# Fitting a minibinder to a Burkholderiales head-to-tail stopper

A phenylalanine near the N-terminus stood out on the target, the head-to-tail stopper from Burkholderiales. The starting 65-residue minibinder surrounded it with mostly hydrophobic side chains, while an acidic binder loop met a basic patch on the target.

Target: MSFRRPQTVRTRLAGYRERGHWVNGEPGPDKTIQASVQPAKAGDYDQLQVHPEGRRVRAAVRIYTSADLVVAGQDWTNGDRLVWGVGPLVGEYLLVGVSPWQSGVIPHFRYLAVLLAADEMQ

Starting binder: QLPYEGEYFEDEDYYYVGVSDRKLPDNFMFLYRSEDEDYGYYLIYDLDTKKTYTYKFKKIPKDEQ

Co-folded model of the target and the binder:
Amino acid sequence: MSFRRPQTVRTRLAGYRERGHWVNGEPGPDKTIQASVQPAKAGDYDQLQVHPEGRRVRAAVRIYTSADLVVAGQDWTNGDRLVWGVGPLVGEYLLVGVSPWQSGVIPHFRYLAVLLAADEMQ
Amino acid sequence: QLPYEGEYFEDEDYYYVGVSDRKLPDNFMFLYRSEDEDYGYYLIYDLDTKKTYTYKFKKIPKDEQ
Repeated sequence: MSFRRPQTVRTRLAGYRERGHWVNGEPGPDKTIQASVQPAKAGDYDQLQVHPEGRRVRAAVRIYTSADLVVAGQDWTNGDRLVWGVGPLVGEYLLVGVSPWQSGVIPHFRYLAVLLAADEMQ
Repeated sequence: QLPYEGEYFEDEDYYYVGVSDRKLPDNFMFLYRSEDEDYGYYLIYDLDTKKTYTYKFKKIPKDEQ
């Protein structure tokens, strides 16, 4: 049993450049993917902490799937989001990384997704 | 063409084969992990009963060059 389960992803359409500025994509439709979602490893948190937004990471997960998902750009502002979590860690986990991953005969990916603390700055 | 017949999952480095005496629920989440060299200990949330359990998985290294 491979533990791949239906998971809900809030999609984000591709962004674009307009007059030299990046514009984030529009929200797309939700979709269901087949994925194994696992807690991030300690090394993942170490890597996340070097990003300027790394201190905002409340939790991280690895997502193993053959689905092609949109990873956020360098500033972590435009990407697909996994609907995930329990209790205080319920939320939308932003996809911030991807690596190719072999499992059987079809191409797979490992994504890294993060739950960010809300920016409550007034 | 599953590599193992029982309950298992995998990442890039290991197969994780269940050795707990409790069967995993049909509908669950992995919440947290803690691992040593030989075992992974996973906190599992049962989405149907809303109860939390710790499960133990034996780590089996994948072959590599």

All structures and binding effects here were model predictions, and experiments might show something different.

## The binder's first strand and acidic loop

The first variant combined Y4W and F9Y. Binder Tyr4 had grazed target Met1, and Phe9, in the first strand, had rested against target Phe3 and Gln38. Computed binding went down, and no reliable pose emerged. A hydroxyl at position 9 may have been awkward to bury, though the bulkier Trp4 could also have been responsible.

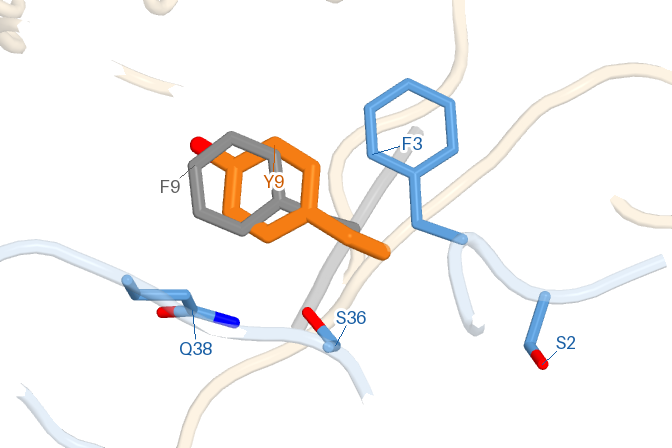
F9Y near target Phe3 and Gln38, with the old side chain gray, the new one orange and target residues blue. Dashes in these pictures mark polar contacts in a single prediction; the text follows the consensus of the predictions, so the two can differ.

D11K and Y42F were also made on the starting design. The binder's loop residue Asp11 had formed a salt bridge with target Lys41 and touched Tyr64, while binder Tyr42 lay against target Pro39. Computed binding fell sharply, leaving the complex uncertain. Lysine facing lysine would turn attraction into repulsion, a likely contributor.

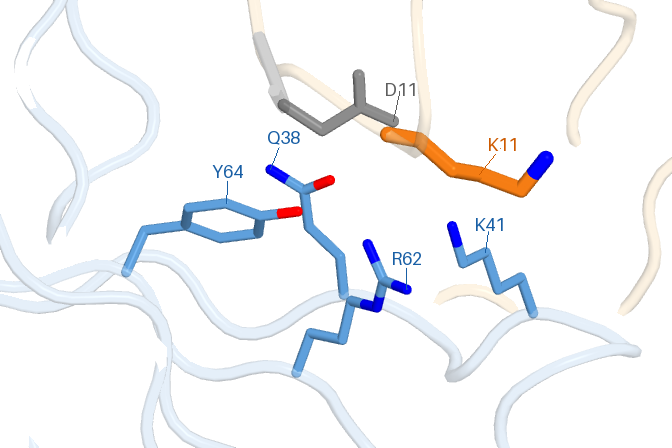
D11K beside target Lys41 and Tyr64.

Next, D11Q was paired with E12I. Beside Asp11 and its bridge to target Lys41, binder Glu12 had made salt bridges with target Arg62 and Arg110 and a hydrogen bond to Tyr64. The drop in computed binding was large, and the binder had no dependable placement. Removing both carboxylates probably left the basic patch short of partners.

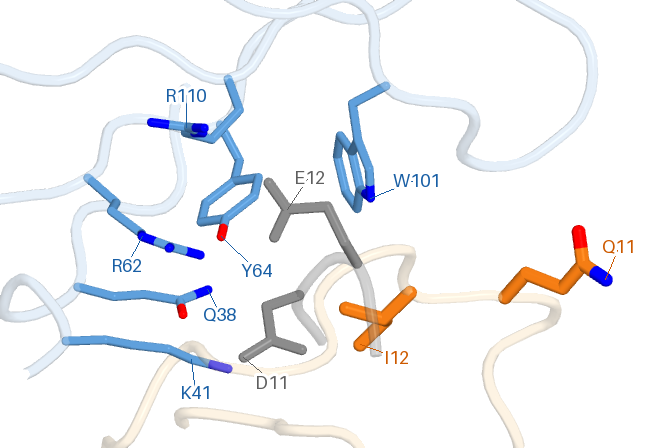
D11Q and E12I laid onto the earlier pose, with target Lys41, Arg62, Tyr64 and Arg110.

P25D and E35R changed peripheral binder residues: Pro25, in a loop, had brushed target Arg5, and Glu35, in the third strand, had just reached target Lys41. Computed binding went far down, with no trustworthy pose. Such faint contacts hardly explained this, although lost loop rigidity or added positive charge near Lys41 might have.

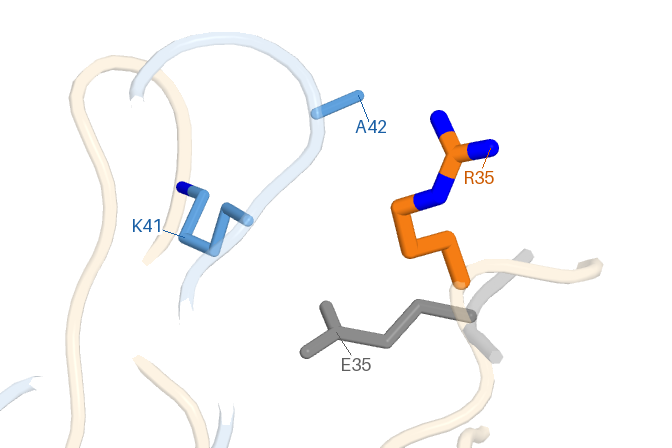
E35R near target Lys41 and Ala42.

## Around target Phe3 and the basic patch

Still on the starting design, E7D and F30M altered two neighbours of target Phe3: binder Glu7 in a loop, and Phe30 in the third strand, which also touched target Pro39. Computed binding went up, making this the best design so far. Asp7 stayed against Phe3, and Met30 kept both old partners while adding target Gln38. Flexible methionine may have fitted this surface better than a rigid ring, but neither edit was tested alone. Both were carried forward.

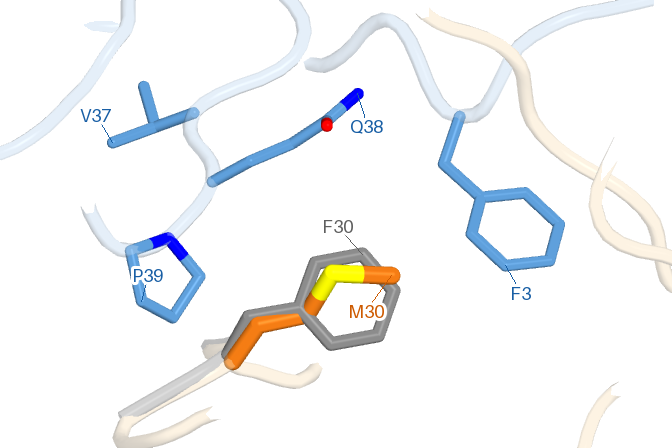
F30M among target Phe3, Gln38 and Pro39.

E12M and F28I followed. Binder Glu12 now touched target Trp101 as well as the arginines and Tyr64, and binder Phe28 lay against target Phe3 and Arg5. Computed binding dropped steeply, and no clear pose remained. Methionine could not form salt bridges, and isoleucine offered no aromatic face, so either might have hurt.

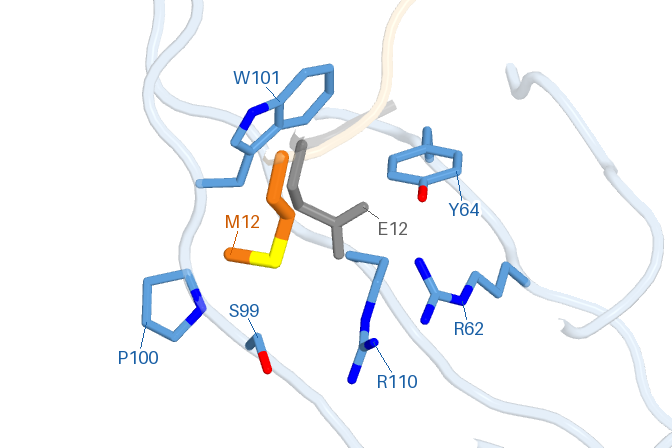
E12M with target Arg62, Tyr64, Trp101 and Arg110.

Another variant used E12D and E35K, shortening the binder acid that met the target arginines and reversing the charge that skimmed target Lys41. Computed binding went down heavily, without a settled pose. Shorter reach at position 12, repulsion from Lys41, or both could have been the cause.

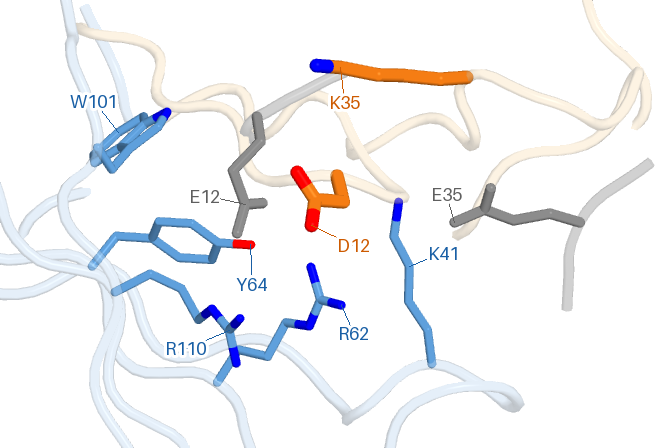
E12D and E35K laid onto the earlier pose, with target Lys41, Arg62 and Arg110.

E35K was then combined with L24K. The binder's loop residue Leu24 had leaned on target Phe3, while Glu35 lay at the fringe of target Lys41. A large fall in computed binding followed, and the binder could not be placed reliably. A charged side chain plausibly suited the Phe3 cluster poorly, and both edits added positive charge against an already basic site.

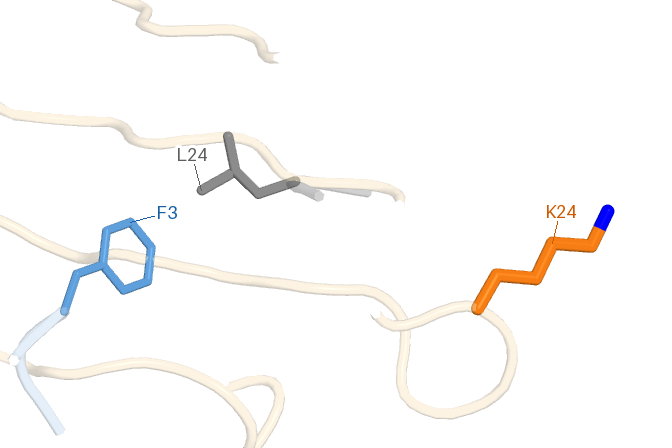
L24K laid onto the earlier pose beside target Phe3.

D11M and F57M replaced the binder aspartate paired with target Lys41 and a fifth-strand ring touching target Phe3. Computed binding sank far below that of the best design so far. With no credible pose to inspect, the missing salt bridge was a reasonable suspect, consistent with the earlier Asp11 variants.

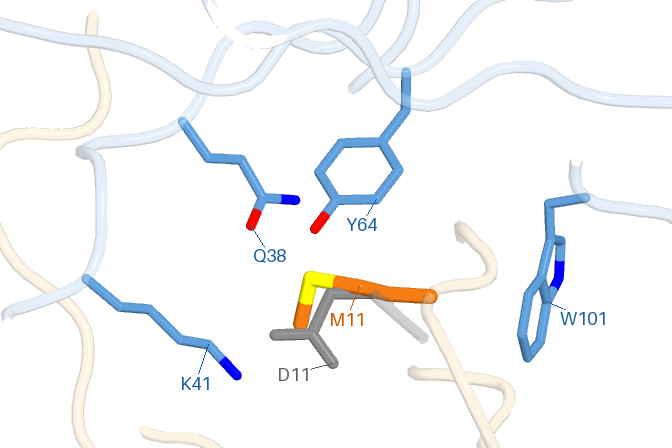
D11M near target Gln38, Lys41 and Tyr64.

E10T came with M30N. Binder Glu10 had touched target Trp101 and hydrogen-bonded to Ser103 and, through its backbone, Gln38. Binder Met30 had covered target Phe3, Gln38 and Pro39. Computed binding went down sharply, and the pose became uncertain. Short, polar asparagine probably matched that largely nonpolar surface badly, though losing the acid at position 10 may also have mattered.

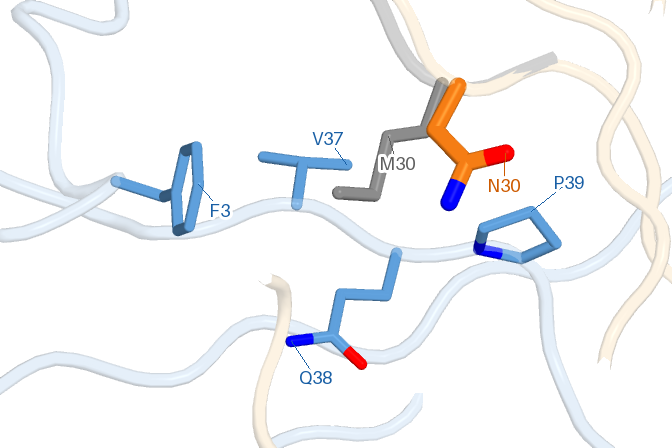
M30N facing target Phe3, Gln38 and Pro39.

## The target's arginine pair and Val86 patch

E12D returned alongside Y45D. Binder Glu12 had bridged target Arg62 and Arg110, and Tyr45, in the binder's fourth strand, had rested on target Val86. The loss of computed binding was large, with no convincing pose. Placing a carboxylate against valine likely cost both hydrophobic contact and hydration.

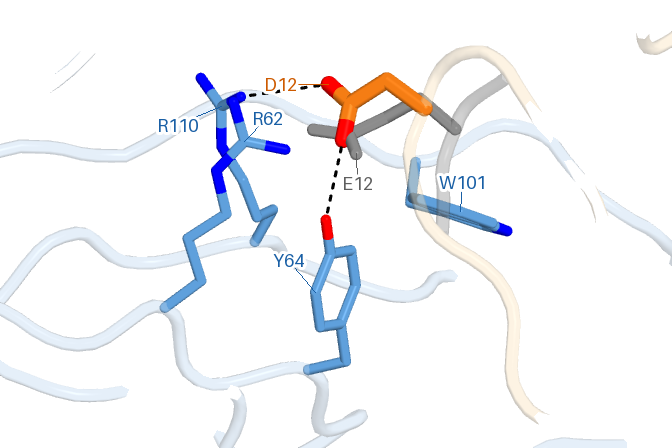
E12D near target Arg62, Tyr64 and Arg110.

E12D was next paired with M29F, changing the same arginine partner and a third-strand binder methionine lying on target Trp84, Gly85 and Val86. Computed binding went down. Phe29 kept those neighbours, and Asp12 retained the salt bridges and hydrogen bond, but it packed against target Arg110 instead of Tyr64 and Trp101. That lost aromatic contact, or the stiffer Phe29, may explain the decline. Since Asp12 could support a pose here, E35K and Y45D probably contributed to the steeper earlier losses.

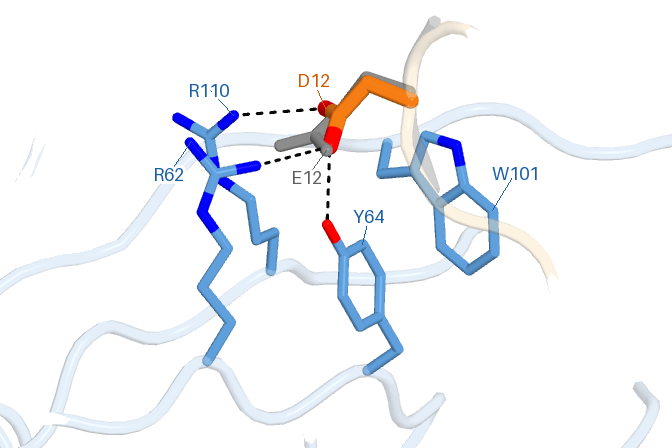
E12D with target Arg62, Tyr64, Trp101 and Arg110.

F9M and E12R replaced the binder ring on target Phe3 and Gln38 and the acid at the target arginines. Computed binding plunged, and no pose could be trusted. An arginine facing Arg62 and Arg110 would be expected to repel them, which left the effect of Met9 unclear.

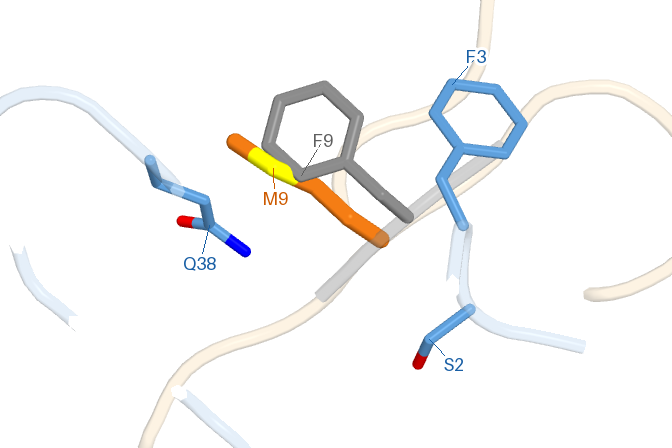
F9M laid onto the earlier pose, with target Ser2, Phe3 and Gln38.

## The target's N-terminus and Gln38 strand

L2P and L24M changed two binder loop leucines. Leu2 had made no lasting target contact, whereas Leu24 had touched target Phe3. Computed binding rose, and both edits joined the best design so far. Met24 still met Phe3 and Pro2 still had no steady partner, so the contacts did not explain the gain. A more adaptable fit or a stiffer N-terminus was possible.

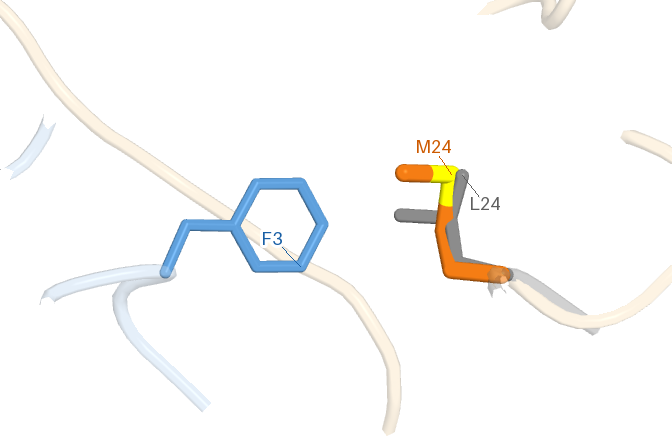
L24M beside target Phe3.

On that background came F9L and E12Q. Binder Phe9 had contacted target Phe3 and Gln38, and Glu12 had held the target's arginine pair. Computed binding went a long way down, with no well-defined complex. Glutamine preserved glutamate's size but not its charge, suggesting that the charge mattered, although the ring at position 9 was lost too.

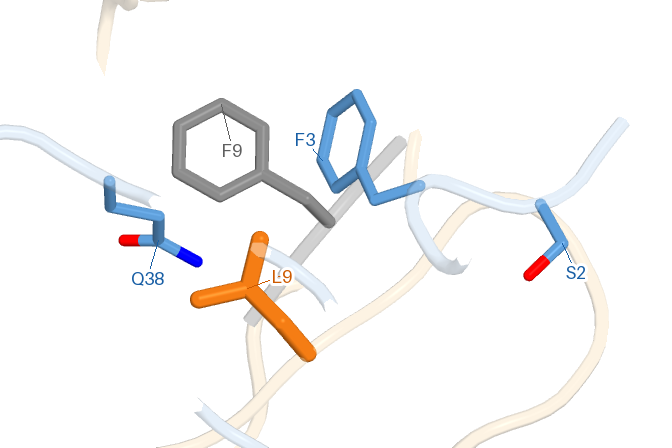
F9L near target Ser2, Phe3 and Gln38.

G6S was tried with F57M. The backbone of binder Gly6 had hydrogen-bonded to that of target Met1, and binder Phe57 had sat against target Phe3. Computed binding declined. Met57 still reached Phe3, but Ser6 had no steady contact, and binder Tyr42 lost touch with target Pro39. Glycine may have allowed a loop shape that serine disfavored. The survival of a pose with Met57 also pointed toward D11M in their earlier pairing.

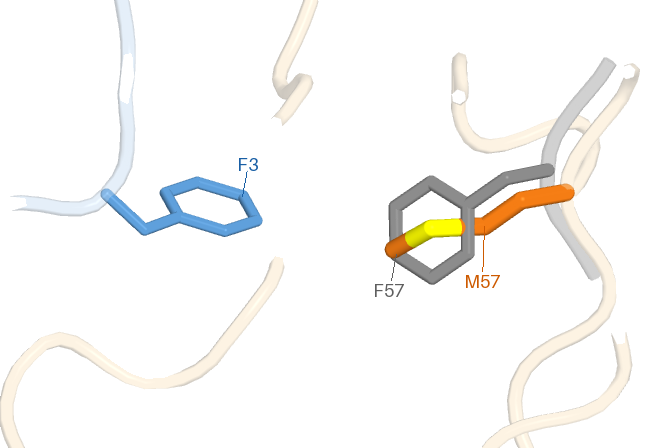
F57M next to target Phe3.

E10D and Y42F shortened the binder acid contacting target Gln38, Trp101 and Ser103 and removed the hydroxyl from the binder ring on target Pro39. Computed binding went up, and this became the best design so far. Asp10 kept the backbone bond to Gln38 and the Trp101 contact but lost the Ser103 bond, while Phe42 stayed on Pro39. No new contact accounted for the gain. Tolerance of Phe42 here did suggest that D11K had driven the loss when those two were combined.

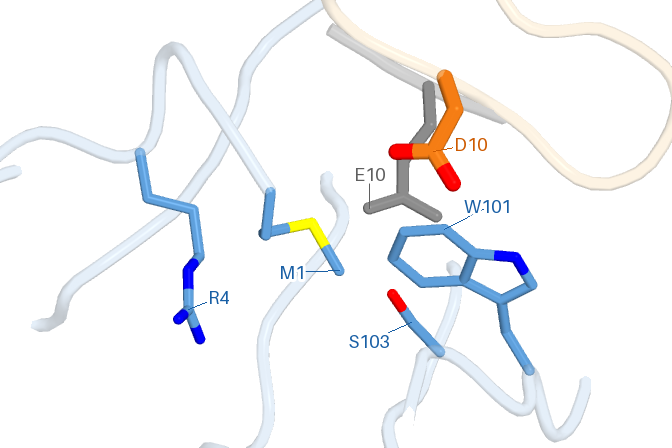
E10D with target Met1, Arg4, Trp101 and Ser103.

Y8K and M30I edited binder Tyr8, by then resting on target Ser2, and Met30, which spanned target Phe3, Gln38 and Pro39. Computed binding fell greatly, and the binder's position was unresolved. Isoleucine's branching may have fitted poorly where phenylalanine and methionine had been accommodated, or Lys8 may have added unfavorable charge.

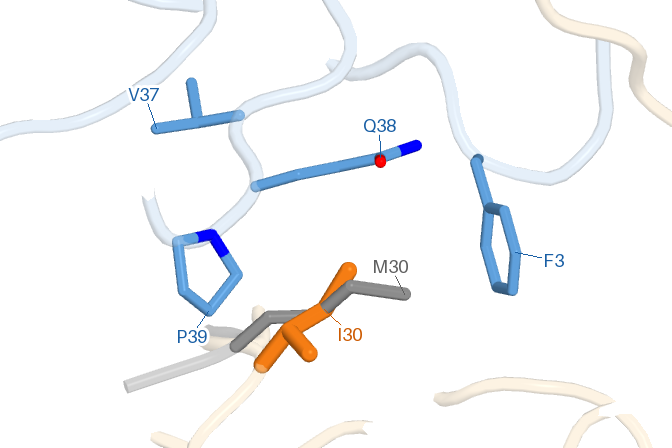
M30I among target Phe3, Val37, Gln38 and Pro39.

## The whole interface

The overall best design carried L2P, E7D, E10D, L24M, F30M and Y42F. Its computed binding was far above the starting design's, and its interface was predicted with confidence.

Final binder: QPPYEGDYFDDEDYYYVGVSDRKMPDNFMMLYRSEDEDYGYFLIYDLDTKKTYTYKFKKIPKDEQ

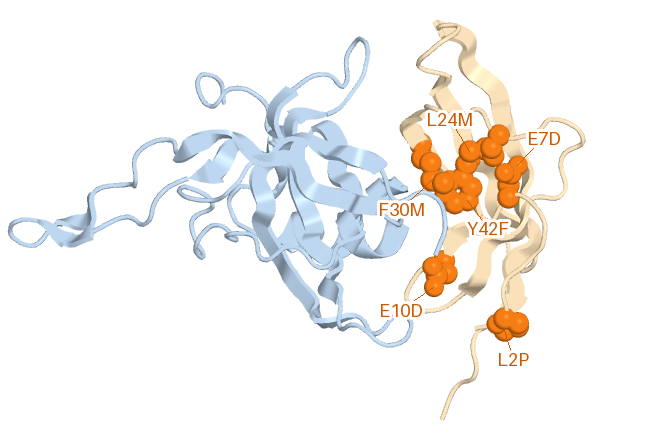
The final complex, with the target pale blue, the binder pale orange and side chains that differ from the start as orange spheres.

Because edits came in pairs, preferences at single positions remained inferences. The predictions favored an acidic binder loop, with Asp11 and Asp13 facing target Lys41 and Glu12 reaching target Arg62, Arg110 and Tyr64. At binder position 10, aspartate sufficed, with its backbone bonded to target Gln38.

Around target Phe3, they favored hydrophobic binder side chains: phenylalanines at 9, 28 and 57, and methionines at 24 and 30. Binder Phe42 covered target Pro39, while binder Met29, Leu31 and Tyr45 covered the target patch from Trp84 to Val86. They argued against neutralizing or reversing the binder's acids at 11 and 12, adding positive charge near target Lys41, and putting polar or charged side chains at binder positions 24, 30 and 45.